# Reading a nanobody interface with a bacterial deoxynucleoside kinase

The surface this nanobody covers on a bacterial deoxynucleoside kinase combines an exposed beta strand with neighboring helices rich in charged side chains. Every structure and binding outcome here is computed, with none measured in the laboratory.

Target: MQENPYYLVIAGNIGVGKTTLTQIIEKKLGWTPYYEKVVENPYLANFYKDMARWSFHSQIFFLTQRFKSHLNFQNAGTPIVQDRSIFEDAEVFAENLYRQNLMEKQDYATYRDLYETMVQTIRSPDLILYLKASPWTLLSRIRKRWRDVERNIDKEYLFQLNLRYDYWIRKIESKFPVLMVETDQNDLLKDIEWRDKILDAILEHYRIQIRTN

Starting binder, our first lead: AVQLQASGGGFVQPGGSLRLSCAASGFTVSTYQMGWFRQAPGKEREFVSYIISLGDVTYYEDSVKGRFTISRDNSKNTVYLQMNSLRAEDTATYYCAASPRISISKNEDDYDYWGQGTQVTVSS

This is the structural model for those sequences.
């Protein structure tokens, strides 16, 4: 018996619209969503006060919580859509902290070893849908949705995360199915024809996958 | 090596038709995203159309919608742009472009490979 439902990841930077697209896929396709929750990280306040001191602790907490989430849903009996993944936690966010000299070399090496061990035990996505936008677009979208936790997000931080996302996607795209969606000039809620073409592309990949099984 | 060769441009009167071809080598057009862009003299290059390798999903800039049709012939490894009801403002050098990523993007920076272009001139 095939126990591996179709597994879609929605990837992208803070503010790009991942949660909105996940909601649309749930509503339009009836797929089971797994939303990125705001998780109360016991190190998060300390991390913002002293990032270098608490970066490893904070990132280990996120990695662990994401891994637990993966174990809970990877045996679902319906197609699933995940709002950000464990791969982004490591390849984008933790990598960025290391590159900014906010995580010690030895700590990052241990983090990578743990991450790589964890991903060997979980199922790979069938498709990664990467939502892309410029930092200016991201800042505009974040400010329109005004949330206290997001109000002080630095443009330089978003720019660095965009560079990390682009690097990660280019690293995996020759080995793994990626659908990139550039969003600077479009709105998931207003541009229905454009949005429906995204859904059509997802559905075509899904149909190819189930027919080859 | 990846190569794109655009052809089929020419002189045509308003209301006429042309079919552009983009022959690819070094990759399979059925596995890449293919697009058309155009650049009029003194203007920035602008998006015209793309076709996504996942099926027949296509998209068109508003100014060409209903008049232009992008299509793919996998047996010839070629992408076409059928241009009908041509207008003077369609005069431009037309470029085909390709990306190994399957993408929904109007942004020329998301296309890695470019043909040299073919000239389309619409004038009475």
């Amino acid at each position: 018996m095939q126990e591996n439902p179709y597994y879609l990841v929605i990837a992208g930077n803070i503010g790009v619209g991942k949660t909105t697209l996940t909601q649309i896929i749930e509503k339009k396709l009836g797929w089971t969503p797994y939303y990125e929750k705001v998780v109360e990280n016991p190190y998060l306040a300390n991390f913002y006060k002293d990032m270098a001191r608490w970066s490893f602790h904070s990132q280990i907490f996120f990695l662990t919580q994401r891994f637990k989430s993966h174990l809970n849903f990877q045996n679902a009996g319906t197609p699933i859509v995940q709002d950000r993944s464990i791969f982004e936690d490591a390849e984008v966010f933790a990598e960025n902290l290391y590159r900014q000299n906010l995580m010690e070399k030895q700590d990052y090496a241990t983090y990578r070893d743990l991450y790589e061990t964890m991903v060997q035990t979980i199922r790979s996505p069938d498709l990664i849908l990467y939502l892309k936008a410029s930092p200016w677009t991201l800042l505009s979208r974040i400010r329109k949705r005004w949330r206290d936790v997001e109000r002080n997000i630095d443009k330089e931080y978003l720019f660095q995360l965009n560079l990390r996302y682009d690097y990660w996607i280019r690293k995996i795209e020759s080995k793994f199915p990626v659908l990139m969606v550039e969003t600077d000039q479009n709105d998931l809620l207003k541009d229905i024809e454009w949005r429906d073409k995204i859904l059509d592309a997802i559905l075509e990949h899904y149909r190819i996958q189930i027919r080859t099984n | 090596a990846v190569q794109l060769q655009a052809s089929g441009g020419g002189f045509v009167q308003p209301g006429g038709s042309l079919r552009l071809s983009c022959a690819a080598s070094g990759f399979t057009v059925s596995t890449y995203q293919m697009g058309w862009f155009r650049q009029a003299p003194g203007k920035e290059r602008e998006f015209v159309s793309y076709i996504i390798s996942l099926g027949d999903v296509t998209y068109y800039e508003d100014s060409v919608k209903g008049r232009f049709t992008i299509s793919r012939d996998n047996s010839k490894n070629t992408v076409y742009l059928q241009m009908n009801s041509l207008r003077a403002e369609d005069t431009a050098t037309y470029y085909c472009a390709a990306s190994p990523r399957i993408s929904i993007s109007k942004n020329e920076d998301d296309y890695d490979y470019w043909g040299q272009g073919t000239q389309v001139t619409v004038s009475s």

Numbering runs sequentially along each chain and follows no antibody scheme.

## Trial 1

Q: Binder Asp56 in CDR2 has no steady target contact, while Ser103 in CDR3 rests against target Met180. Does Asp56Thr/Ser103Ile make the association less stable?

A: No, the predicted association becomes more stable, and this variant becomes the current lead. Ile103 still meets Met180, Thr56 grazes target Glu204, and binder Tyr59 leaves target Lys197. Isoleucine plausibly suits the nonpolar methionine better, but this trial cannot separate the two mutations.

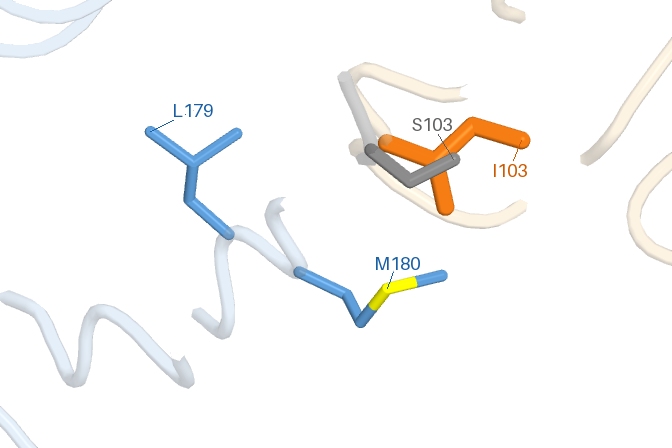
Ser103Ile beside target Leu179 and Met180, with the old side chain gray, the new one orange and target residues blue. These views use one predicted model apiece and draw its polar contacts as dashes; the text follows the consensus of the predictions, so the two can differ.

## Trial 2

Q: Binder Thr58 in CDR2 makes a backbone hydrogen bond to target Lys197, and Arg101 in CDR3 lies against target Glu173. What's the binding outcome of Thr58Tyr/Arg101Ala?

A: A large predicted reduction. No reliable bound arrangement emerges to inspect. Added bulk at 58 or the loss of positive charge near Glu173 could be responsible.

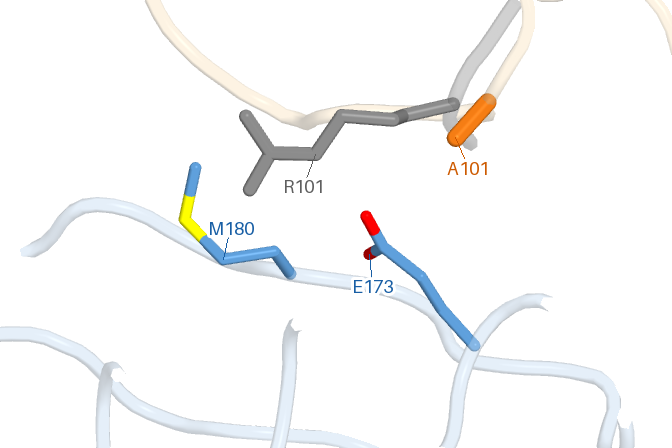
Arg101Ala, overlaid on the earlier design's pose, with target Glu173 and Met180.

## Trial 3

Q: Binder Gln33 in CDR1 has no steady partner on the target. Is Gln33Thr an upgrade or a downgrade for binding?

A: A large predicted upgrade, and it is carried forward. Thr33 has no steady partner either, so contacts do not explain the gain. An indirect effect on loop shape is one possibility.

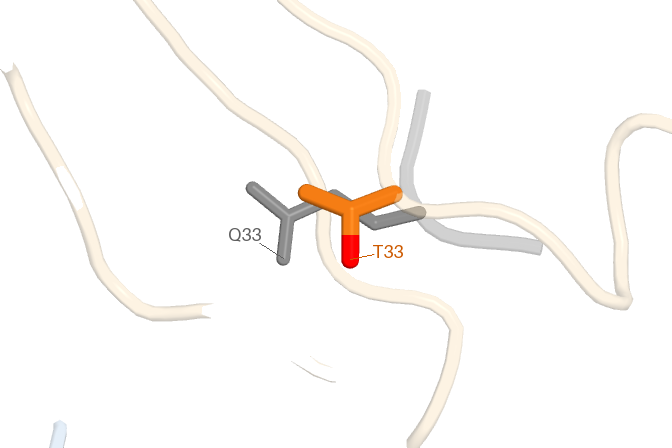
Gln33Thr, with no target residue near enough to draw.

## Trial 4

Q: In CDR2, Gly55 brushes target Glu204, and Tyr59 now lies against target Glu193 and Trp194. Does Gly55Tyr/Tyr59Val bind more tightly than the current lead?

A: No, predicted binding is much weaker. Tyr55 reaches target Glu204, His205 and Ile208, Val59 meets target Lys197, and binder Thr56 gains hydrogen bonds to Glu204. However, binder Leu54 loses target Ala201 and His205. The new contacts may not repay the displaced packing or the missing ring at 59.

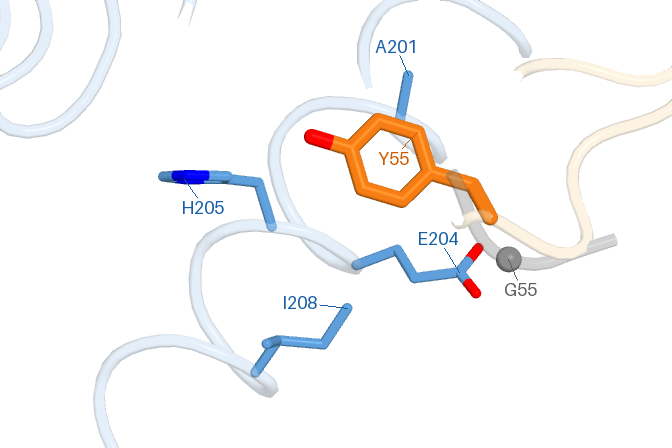
Gly55Tyr with target Ala201, Glu204, His205 and Ile208.

## Trial 5

Q: Binder Thr58 has its backbone hydrogen bond to target Lys197. Does Thr58Tyr alone make the association less stable?

A: Yes, the modelled association is far less stable. The bond disappears, and Tyr58 only skims Lys197, perhaps because the bulky ring shifts the backbone. This could account for trial 2, leaving the effect of Arg101Ala unknown.

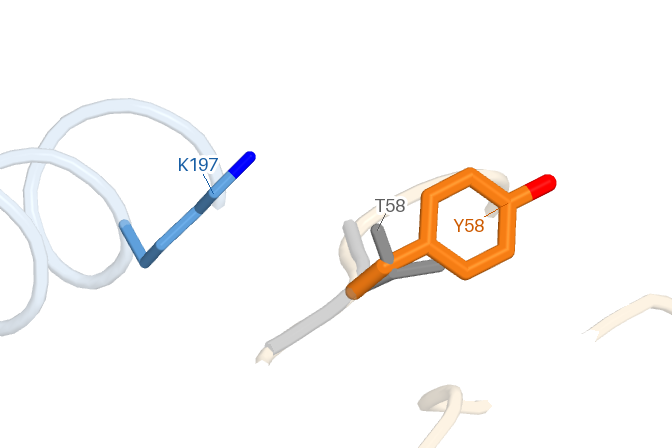
Thr58Tyr beside target Lys197.

## Trial 6

Q: Ser53 in CDR2 has no steady target contact. Ile104 in CDR3 nestles among target Leu179, Val181 and Ile198, and its backbone hydrogen-bonds to those of target Met180 and Glu182. What's the binding outcome of Ser53Ala/Ile104Met?

A: A predicted improvement, and both mutations join the current lead. Met104 keeps all those contacts and adds target Lys197, while Ala53 gains none. Flexible methionine may fill this hydrophobic patch better, though an indirect contribution from Ala53 remains possible.

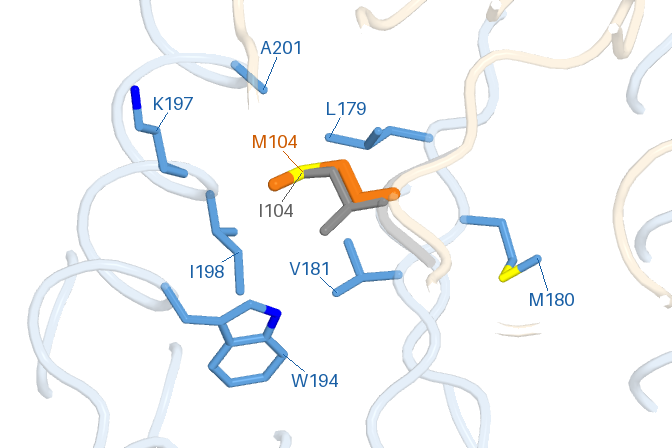
Ile104Met among target Leu179, Val181, Lys197 and Ile198.

## Trial 7

Q: Binder Tyr59 leans on target Trp194. Is Tyr59Trp an upgrade or a downgrade?

A: Neither; it is a sideways move in predicted binding, so Tyr59 stays. Trp59 spans target Glu193, Trp194 and Lys197, but binder Thr58 loses its backbone bond and framework Lys65 loses its packing against Glu193. The gains and losses appear to cancel.

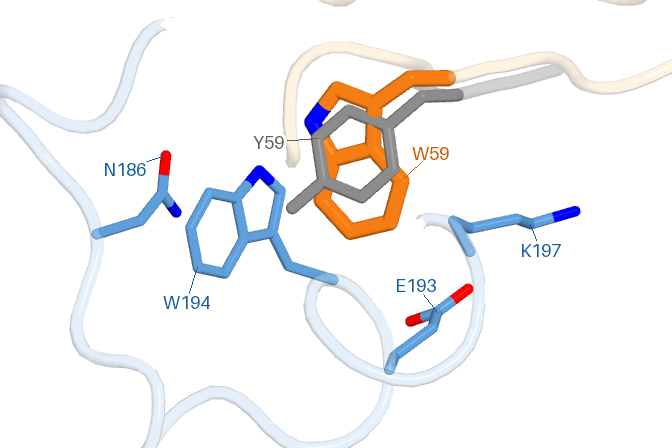
Tyr59Trp with target Asn186, Glu193, Trp194 and Lys197.

## Trial 8

Q: Ile52 in CDR2 just reaches target Ala201, and binder Met104 sits among target Leu179, Val181, Lys197 and Ile198. Does Ile52Leu/Met104Tyr bind more tightly than the current lead?

A: No, computed binding is far weaker, and the binder's placement is uncertain. A rigid ring with a hydroxyl may not fit where methionine does, although the altered branching at 52 could also matter.

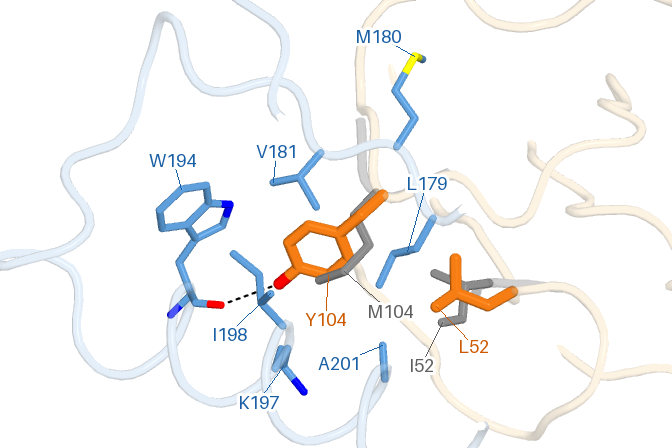
Ile52Leu/Met104Tyr with target Leu179, Val181, Ile198 and Ala201.

## Trial 9

Q: Ser105 in CDR3 sits against target Glu182. Does Ser105Leu make the association less stable?

A: Yes, it is predicted to be much less stable. Leu105 touches target Met180, Val181 and Glu182. Binder Arg101 trades packing against target Arg170 for Met180, which binder Asp110 loses. The larger side chain probably crowds the strand and disturbs its neighbors.

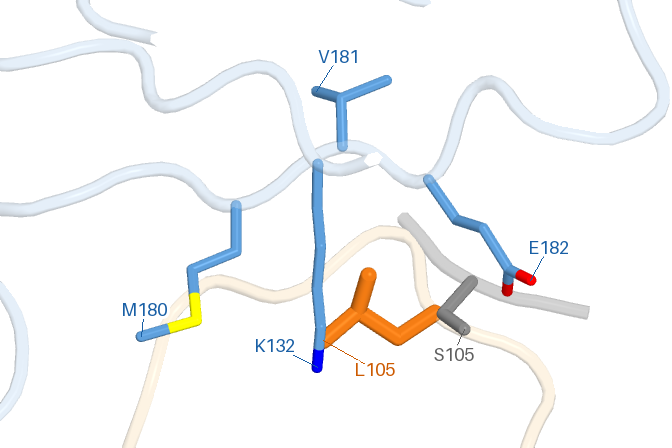
Ser105Leu with target Lys132, Met180, Val181 and Glu182.

## Trial 10

Q: Binder Thr58 makes its backbone bond to target Lys197, and Ser105 adjoins target Glu182. What's the binding outcome of Thr58Gln/Ser105Arg?

A: A large computed reduction, with no dependable model of the complex. Arginine could complement the glutamate's charge but may be too big for the site. This pair alone cannot tell us which mutation is at fault.

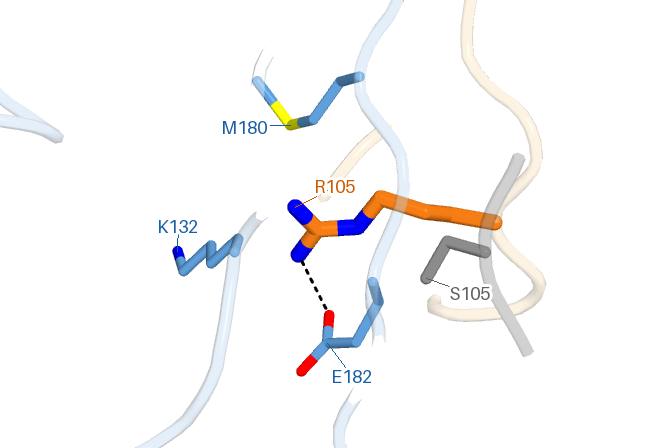
Ser105Arg with target Lys132, Met180 and Glu182.

## Trial 11

Q: Binder Ser105 offers target Glu182 a small, neutral side chain. Is Ser105Asp an upgrade or a downgrade?

A: A steep predicted downgrade. Asp105 still touches Glu182, bringing negative charges together, so repulsion is a likely cause. Taken with leucine and arginine, this suggests a position suited to something small and uncharged.

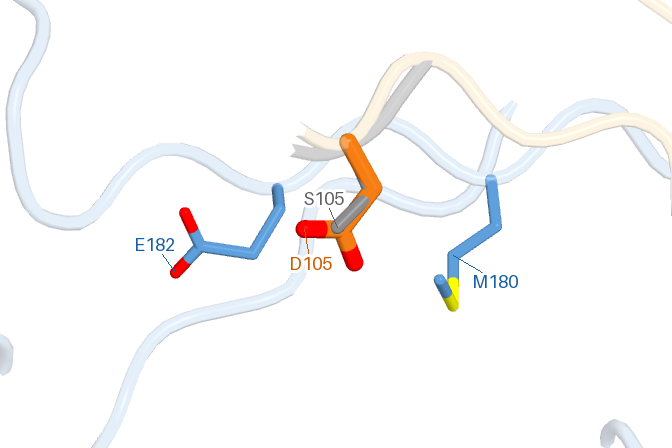
Ser105Asp beside target Met180 and Glu182.

## Trial 12

Q: Binder Ile52 grazes target Ala201, and Ile103 lies against target Met180. Does Ile52Tyr/Ile103Tyr bind more tightly than the current lead?

A: No, binding is expected to be much weaker. The variant has no well-defined position on the target, so contacts offer no explanation. Either ring might be too bulky for its surroundings.

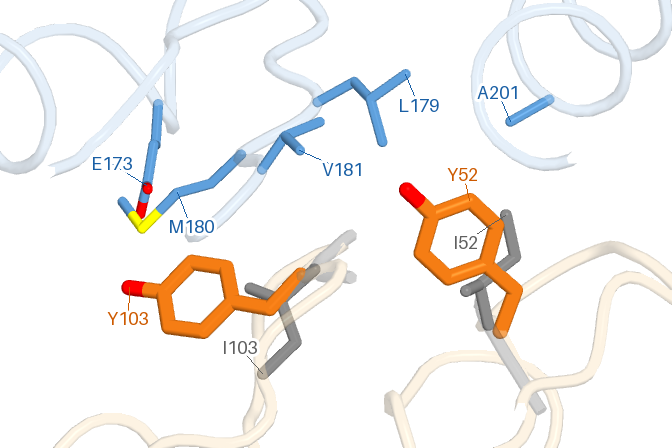
Ile52Tyr/Ile103Tyr with target Glu173, Leu179, Met180, Val181 and Ala201.

## Trial 13

Q: Lys106 in CDR3 hydrogen-bonds to Asn186 in a target loop. Does Lys106His make the association less stable?

A: No, predicted stability is about the same, and Lys106 is kept. His106 makes only glancing contact with target Glu182, Gln185 and Asn186. The lost bond seems to matter little, as often happens where water can substitute.

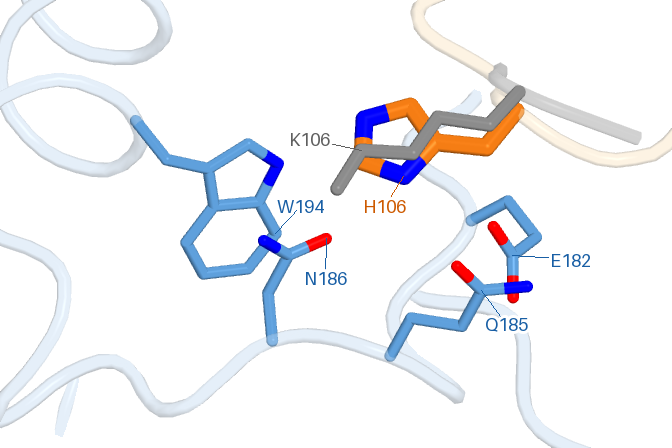
Lys106His with target Glu182, Gln185, Asn186 and Trp194.

## Trial 14

Q: In CDR2, Leu54 meets target His205, and Val57 covers target Lys197, Asp200 and Ala201. What's the binding outcome of Leu54Arg/Val57Thr?

A: No meaningful predicted shift, so the current lead stands. Arg54 finds no steady partner, Thr57 retains only Lys197, and binder Arg101 stops packing against target Arg170. These side chains apparently contribute little along the helix, unless the mutations offset each other.

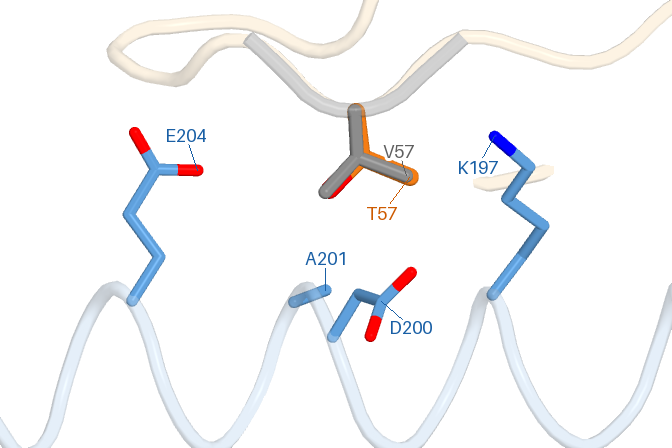
Val57Thr with target Lys197, Asp200, Ala201 and Glu204.

## Trial 15

Q: Consider again binder Thr58 and its backbone bond to target Lys197. Is Thr58Gln alone an upgrade or a downgrade?

A: Neither; predicted binding holds level, and Thr58 stays. Gln58 preserves the bond that tyrosine loses, suggesting that backbone position is what counts here. That points to Ser105Arg as the likely problem in trial 10.

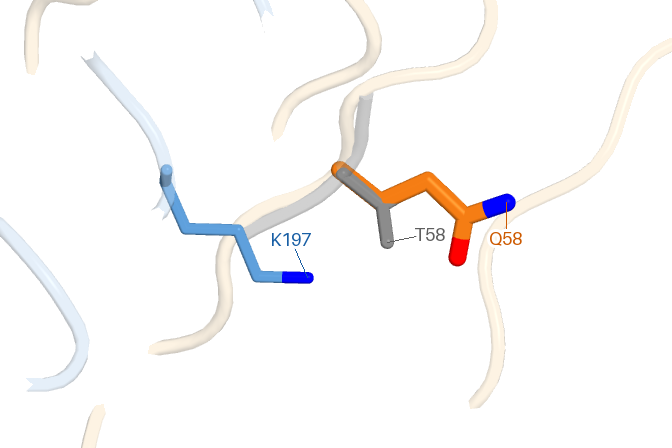
Thr58Gln beside target Lys197.

## Trial 16

Q: Binder Thr56 now makes backbone and side-chain hydrogen bonds to target Glu204. Does the Thr56Asp variant bind more tightly than the current lead?

A: No, modelled binding is essentially unchanged, and Thr56 remains. Asp56 keeps the backbone bond, which may be enough despite the like charge of Glu204 nearby. This reversal suggests that Ser103Ile drives the gain in trial 1, although the surrounding sequence now differs.

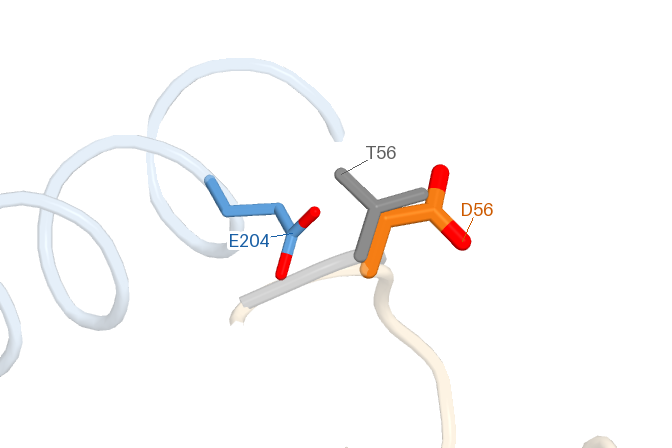
Thr56Asp beside target Glu204.

## Trial 17

Q: Binder Thr56 hydrogen-bonds to target Glu204, while Met104 lies among target Leu179, Val181, Lys197 and Ile198. Does Thr56Ser/Met104Glu make the association less stable?

A: Yes, the computed association is far less stable, with no trustworthy bound structure. Since position 56 tolerates aspartate, the likelier cause is the cost of placing a charged glutamate among nonpolar side chains.

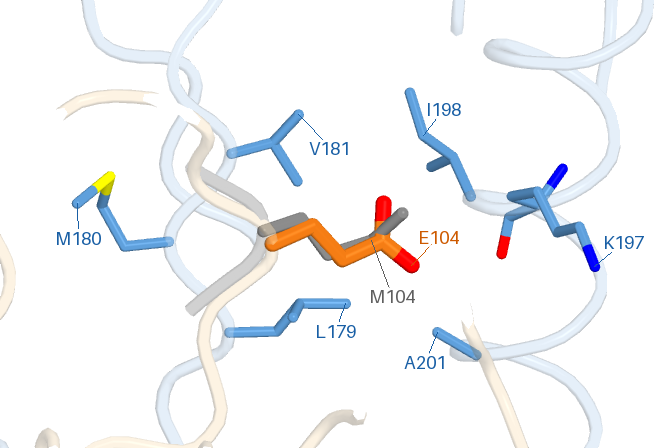
Met104Glu, overlaid on the earlier design's pose, with target Leu179, Val181, Lys197 and Ile198.

## What this target wants from a binder

The best design of the series comes from trial 6. It carries Gln33Thr/Ser53Ala/Asp56Thr/Ser103Ile/Ile104Met and is predicted to bind far better than the start, with a confidently modelled interface.

Final binder: AVQLQASGGGFVQPGGSLRLSCAASGFTVSTYTMGWFRQAPGKEREFVSYIIALGTVTYYEDSVKGRFTISRDNSKNTVYLQMNSLRAEDTATYYCAASPRIIMSKNEDDYDYWGQGTQVTVSS

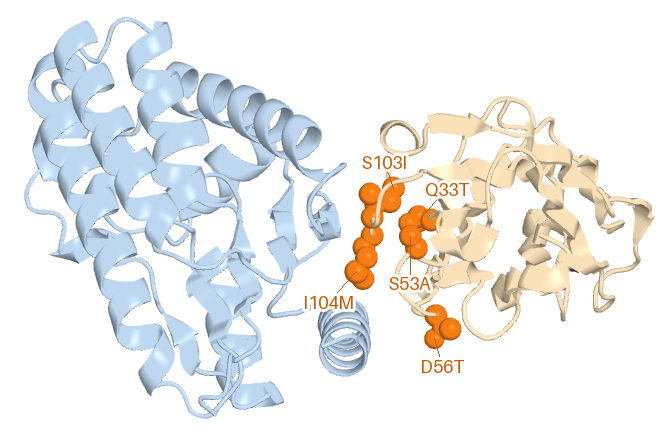
The whole final complex, with the target pale blue, the binder pale orange and side chains that differ from the start as orange spheres.

The predictions favor a CDR3 that pairs with the target's strand, through backbone bonds from binder residues 102 and 104 to target Met180 and Glu182. Nonpolar side chains accompany that pairing: Ile102 against target Leu179, Ile103 against Met180, and Met104 in the patch formed by target Leu179, Val181 and Ile198. Small, neutral serine is preferred at binder position 105, and threonine is strongly favored over glutamine at 33 despite making no steady target contact.

Along the helix, the predictions favor a residue at binder position 58 that preserves the backbone bond to target Lys197, as threonine and glutamine do. Either tyrosine or tryptophan serves at 59, against target Trp194. Salt bridges link binder Lys65, Arg101 and Asp110 to target Glu193, Glu173 and Lys132 respectively, though none is tested alone. Binder positions 54, 56, 57 and 106 appear more forgiving.

The predictions argue against tyrosine at binder position 58, larger or charged residues at 105, and probably tyrosine or glutamate at 104. On this surface, extra contacts seem to offer little when they displace existing ones.